# Nanobody substitutions against a DUF192 protein

The target is a DUF192 domain-containing protein from Desulfallaceae.

Target sequence: MLAGNLLLLNKSRDTVIGDRVLLAGTFAQRLRGLWGLDRDDFPAGSALVIAPCKQVHTWFMRFPIDVLFVDQDGLVLKVVPCLQPYRISPYLKRARMVIELPPGTIGETGTAENDVLNISDRR

Starting nanobody, numbered sequentially along the chain: QVQLVESGGGLVQAGGSLRLSCAASGYTSSIAAVGWFRQAPGKEREGVAAMMWSGGSTLYADSVKGRFTISRDKGKNTVYLQMDSLKPEDTATYYCAAIVWLSPYRLKFQWGQGTQVTVSS

Computed backbone of the complex, before any changes:
Amino acid sequence: MLAGNLLLLNKSRDTVIGDRVLLAGTFAQRLRGLWGLDRDDFPAGSALVIAPCKQVHTWFMRFPIDVLFVDQDGLVLKVVPCLQPYRISPYLKRARMVIELPPGTIGETGTAENDVLNISDRR
Amino acid sequence: QVQLVESGGGLVQAGGSLRLSCAASGYTSSIAAVGWFRQAPGKEREGVAAMMWSGGSTLYADSVKGRFTISRDKGKNTVYLQMDSLKPEDTATYYCAAIVWLSPYRLKFQWGQGTQVTVSS
Repeated sequence: MLAGNLLLLNKSRDTVIGDRVLLAGTFAQRLRGLWGLDRDDFPAGSALVIAPCKQVHTWFMRFPIDVLFVDQDGLVLKVVPCLQPYRISPYLKRARMVIELPPGTIGETGTAENDVLNISDRR
Repeated sequence: QVQLVESGGGLVQAGGSLRLSCAASGYTSSIAAVGWFRQAPGKEREGVAAMMWSGGSTLYADSVKGRFTISRDKGKNTVYLQMDSLKPEDTATYYCAAIVWLSPYRLKFQWGQGTQVTVSS
């Protein structure tokens, strides 16, 4: 997974959702997700962007996560707060990516369905 | 389609051991991951252990770590749960479960029928 200087922004609310953004693009990265990480390895400000993706699972998770389903234009289609380990998310045909966040991030940032997100290559 | 059948449950004294088996059949090439869940009366079903179908990495609930081992015979469609140092709190119906690919971006959760494990004090 690529670590970088990416920001995950909520343009609709003028908030920063994440400043430690990781990308998972290969088949192995997308399936594996956050496998093997402890809660301390995924602190506030972390985000994993999985693309292409329409559904995720938490079988290899050690902590719950917040999940955003996002279309090709950055529109939030669905929010799933606090998805527990050993679960499967909803499947969303319209999703083009799924964003995994530390638990509580959706509530703390006020991120909601129909918000528009942007991934920015600057800090 | 994938079918999962558990066996090996029973009654055991605290401190004892049991080995559960889960036979997978059908379109087993569609299995992405496999695991064990348990449900005690009046409680929600909880994950116990999981592994990738291809092998390698495993994951355990904190309550069973160091006591339970999930494994799979290479080339066989049987998944095992070795349960050692059993406690009365481990009493539950144990379910084999799998994540299966329905299509490249779509997953399904497949369950077995369950096998009872009872640990007496």

Every structure and effect here is a computed prediction, unconfirmed by experiment.

## 1. L107I

Does L107I, in the binder's CDR3, compromise recognition of the target?

No, predicted recognition improves, and this variant replaces the starting design as the reference. Both residues form a backbone hydrogen bond to target Q55 and rest against target H57, but isoleucine also packs against target Q55 and I88. Branching closer to the backbone may fill this spot better, although contacts shift elsewhere too.

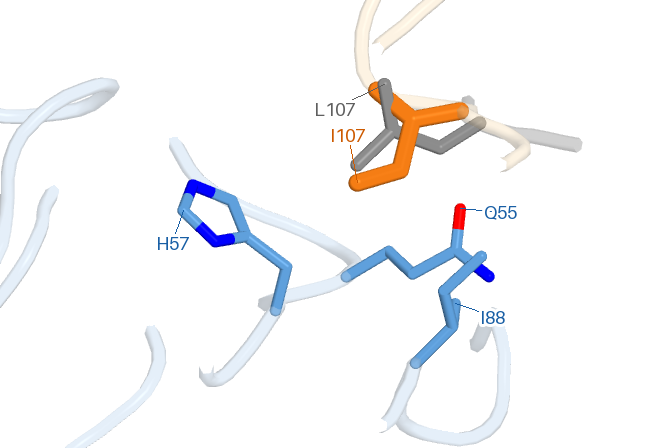
L107I, with the old side chain in gray, the new one in orange, and target Q55, H57 and I88 in blue. Dashes in these pictures mark polar contacts in a single prediction; only those that persist from model to model count as bonds in the text.

## 2. M52Y

Does the M52Y variant, altered in CDR2, gain or lose affinity compared with the reference?

It loses predicted affinity, so M52 stays. Methionine lies against target L31 and R32. Tyrosine meets target L31, W35 and F60 and hydrogen-bonds to the L31 backbone. However, binder A32 and A33 lose contacts, and binder D62 loses its salt bridge to target R62, suggesting that the rigid ring disturbs the surrounding fit.

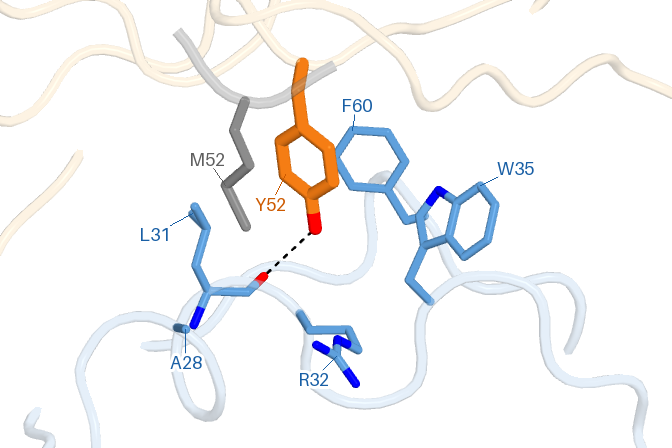
M52Y beside target A28, L31, R32, W35 and F60.

## 3. Y105L

Should Y105L, in CDR3, be considered a downgrade from the reference?

Yes, it is a predicted downgrade and is dropped. Both side chains touch target P52 and K54, so the contacts alone do not explain the loss. A flat ring may cover proline and the carbon chain of lysine better than leucine can.

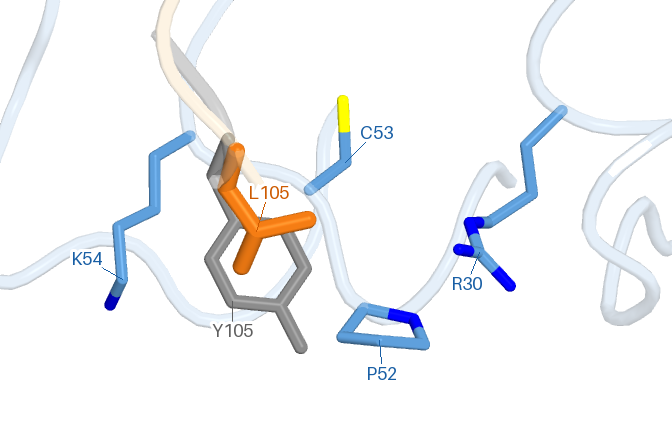
Y105L with target R30, P52, C53 and K54.

## 4. W101F

Say we introduce W101F into CDR3. Gain, loss, or no real change in binding?

A gain is predicted, and this variant becomes the reference. Tryptophan and phenylalanine both sit against target F27, and no new contact accounts for the improvement. The smaller ring may preserve the aromatic pairing while fitting more easily beside the target helix.

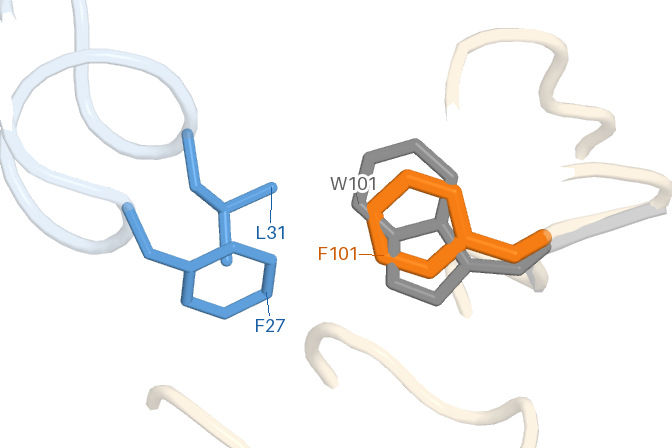
W101F next to target F27 and L31.

## 5. A32S, S57D and I107S

Do A32S in CDR1, S57D in CDR2 and I107S in CDR3 together compromise recognition?

Yes, modelled recognition is compromised, and none is kept. Binder position 57 trades a hydrogen bond to target R32 for a salt bridge, but position 32 loses its steady contact with target L31. Binder S107 retains the backbone bond to target Q55 while giving up packing against Q55 and H57. Lost nonpolar contact may outweigh the new charge pair, though no single substitution can be blamed.

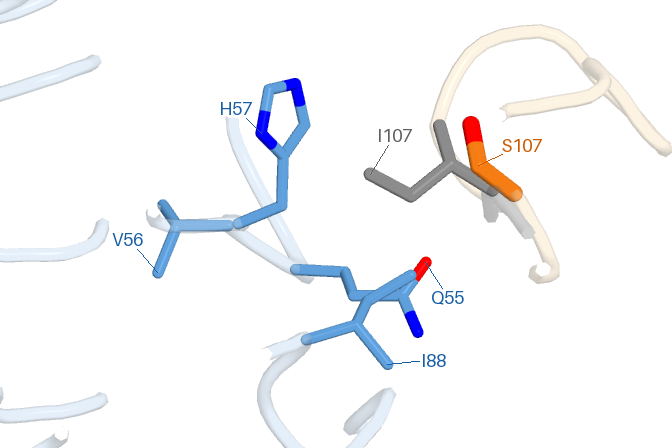
I107S with target Q55, V56, H57 and I88.

## 6. I107G

Does the I107G variant gain or lose affinity relative to the reference?

It loses a great deal of predicted affinity, so I107 remains in CDR3. The backbone hydrogen bond to target Q55 survives, but glycine has no side chain to press against target Q55 and H57. That bond alone appears insufficient, and glycine may also loosen the loop.

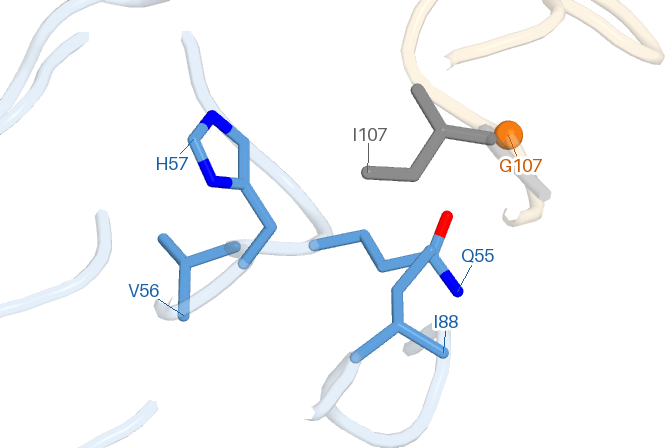
I107G beside target Q55, V56, H57 and I88.

## 7. Y105F

Would Y105F count as a downgrade from the reference?

No, it is predicted to be essentially a lateral move, and the reference keeps Y105. Phenylalanine preserves this CDR3 position's contacts with target P52 and K54. Taken with the leucine result, this suggests that the ring matters and its hydroxyl contributes little.

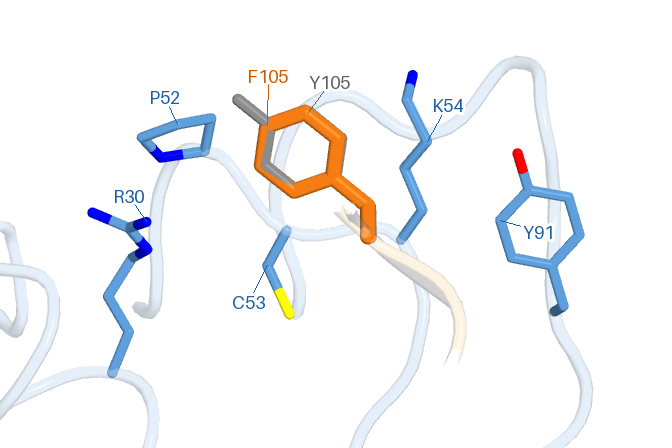
Y105F among target R30, P52, C53, K54 and Y91.

## 8. M52Y with F101 present

Suppose we make M52Y in the reference that now carries F101. Gain, loss, or no real change in binding?

A large loss is predicted, and methionine stays. Tyrosine keeps methionine's contacts with target L31 and R32, adds target W35 and hydrogen-bonds to the R32 backbone. Binder A97 gains contact with target W59, while framework F37 parts from target F60. These changes do not clearly explain so large a loss, but the bulky ring may again strain the fit of CDR2.

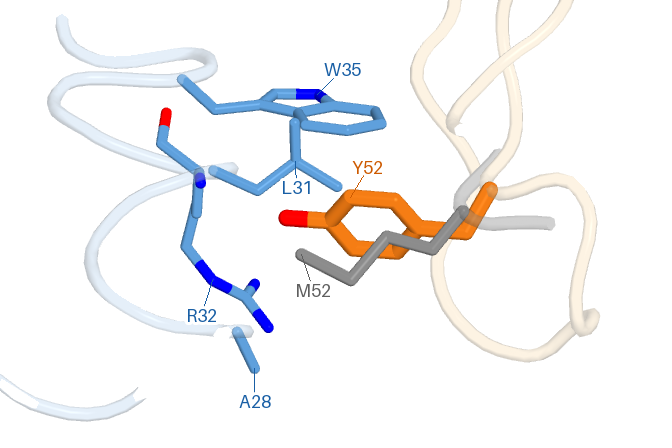
M52Y with target A28, L31, R32 and W35.

## 9. S57N

Does S57N, in CDR2, compromise recognition of the target?

No, predicted recognition is essentially unaffected, and the reference stands. Asparagine hydrogen-bonds to target R32 as serine does, so the two neutral polar groups seem interchangeable here. A new contact between binder L59 and target G36 brings no evident benefit.

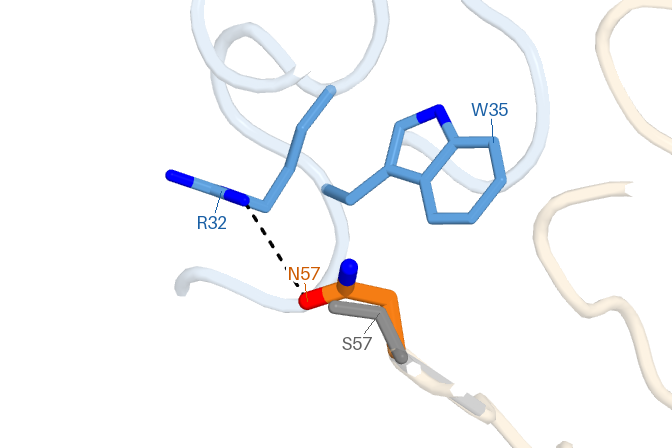
S57N near target R32 and W35.

## 10. I99T, F101R and F109H

Does a variant combining I99T, F101R and F109H in CDR3 gain or lose affinity?

It loses predicted affinity by a wide margin and is discarded. In the reference, binder I99 touches target H57 and W59, binder F101 meets target F27, and binder F109 lies among target H57, W59, Y86, R87 and I88. The variant cannot be placed reliably on the target, so its contacts are unknown. More polar side chains probably suit this aromatic-rich surface poorly, but their individual effects cannot be separated.

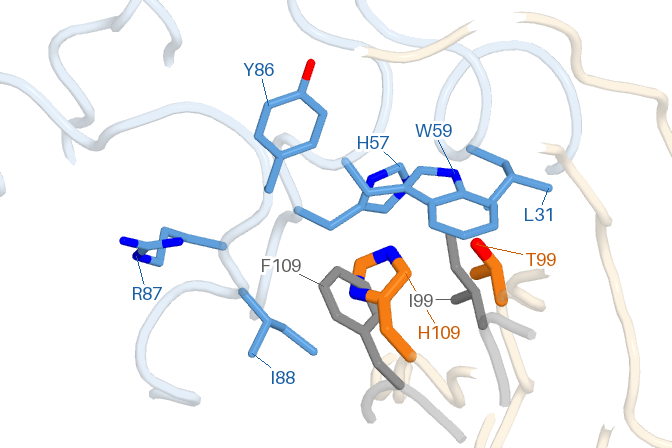
F109H and I99T with target L31, H57, W59, Y86, R87 and I88.

## 11. I107V

Is I107V a downgrade from the reference?

Yes, it is a computed downgrade, and isoleucine is retained. Valine keeps the backbone bond to target Q55 but no longer nestles against target Q55 and H57. Since both residues branch at the same point, isoleucine's extra carbon probably provides the reach needed at this CDR3 position.

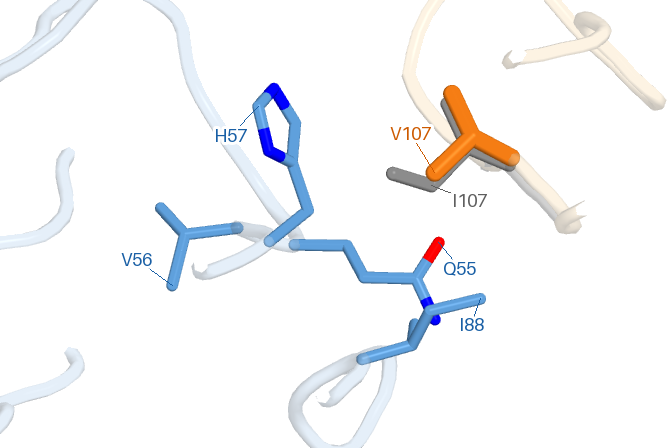
I107V near target Q55, V56, H57 and I88.

## 12. I99M

Say we put I99M into CDR3. Gain, loss, or no real change in binding?

A loss is expected, so I99 stays. Both residues contact target H57 and W59. Elsewhere, binder M52 shifts from target R32 to W35, and binder I107 shifts its packing from target Q55 to I88. These exchanges offer no clear cause, though flexible methionine may brace the interface less well than compact isoleucine.

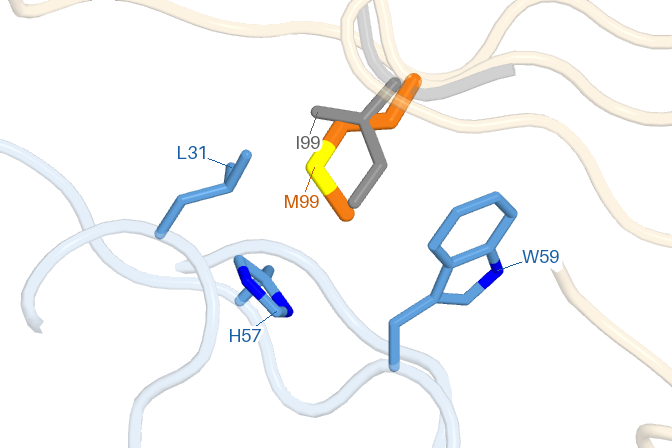
I99M beside target L31, H57 and W59.

## 13. A32G, S57I and R106Q

Do A32G in CDR1, S57I in CDR2 and R106Q in CDR3 together compromise recognition?

No, predicted recognition improves, and all three enter the reference. Binder G32 only grazes target L31, which alanine had rested against. Binder I57 replaces a hydrogen bond to target R32 with packing against R32 and W35, and binder Q106 keeps arginine's contact with target Y91. Binder M52, A97 and F101 also gain contacts with target W35, W59 and L31, respectively. Broader nonpolar packing may help, as may removing a positive charge near a largely basic site, but no variant isolates any of the three.

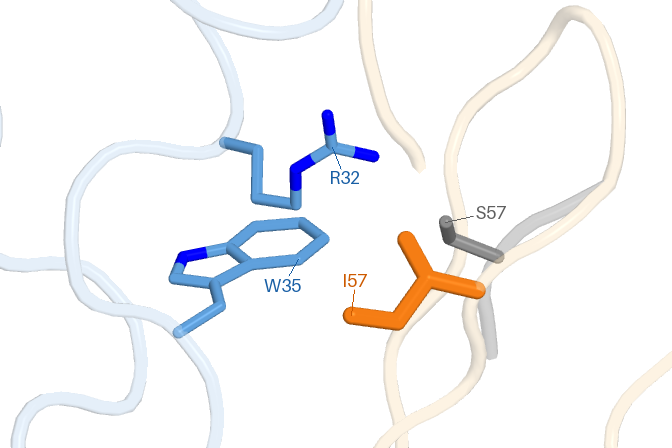
S57I with target R32 and W35.

## 14. F101L

Does the F101L variant gain or lose affinity compared with the reference?

It loses modelled affinity, so F101 remains in CDR3. Phenylalanine now spans target F27 and L31, whereas leucine reaches only F27. With tryptophan also less favored, a single aromatic ring seems the best match among the shapes tried.

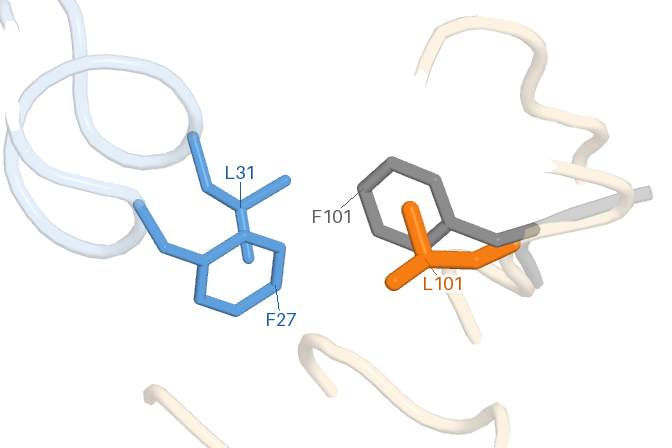
F101L beside target F27 and L31.

## 15. Y105R

Should Y105R be regarded as a downgrade from the reference?

Yes, it is a large predicted downgrade and is not kept. Arginine touches target P52 and K54 just as tyrosine does, so the contacts leave the loss unexplained. Plausibly, this CDR3 position suffers both from losing its ring and from bringing a positive charge close to target K54.

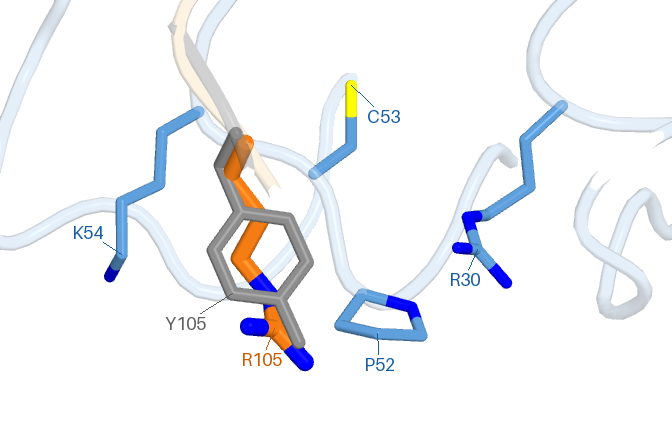
Y105R near target R30, P52, C53 and K54.

## The best design

The best design is variant 13, which carries A32G, S57I, W101F, R106Q and L107I. It is predicted to bind far better than the starting nanobody, and its interface is modelled with confidence.

Final sequence: QVQLVESGGGLVQAGGSLRLSCAASGYTSSIGAVGWFRQAPGKEREGVAAMMWSGGITLYADSVKGRFTISRDKGKNTVYLQMDSLKPEDTATYYCAAIVFLSPYQIKFQWGQGTQVTVSS

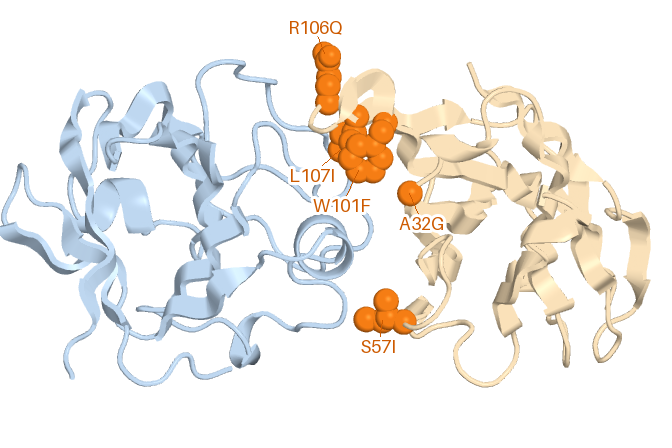
The final complex, with the target in pale blue, the binder in pale orange, and side chains that differ from the start as orange spheres.

## What this target wants from a binder

The predictions favor a closely fitted, hydrophobic CDR3. Binder I99 and F109 cover target H57 and W59, although F109 is never varied alone. Isoleucine is preferred at binder position 107, where it adds side-chain packing to a backbone bond with target Q55. Binder position 101 favors phenylalanine against target F27 and L31, and position 105 favors tyrosine or phenylalanine against target P52 and K54.

In CDR2, the predictions favor flexible methionine over tyrosine at position 52, beside target L31 and W35. Binder I57 is favored in combination with G32 and Q106. Framework residues also take part, with F37 against target W59, F60 and Y86, and D62 paired with target R62.

The predictions argue against shrinking binder residue 107, putting methionine at 99, replacing the rings at 101 or 105, or making 99, 101 and 109 polar together. Arginine at 105 is especially disfavored. A new hydrogen bond or salt bridge is not expected to be enough when packing is lost elsewhere.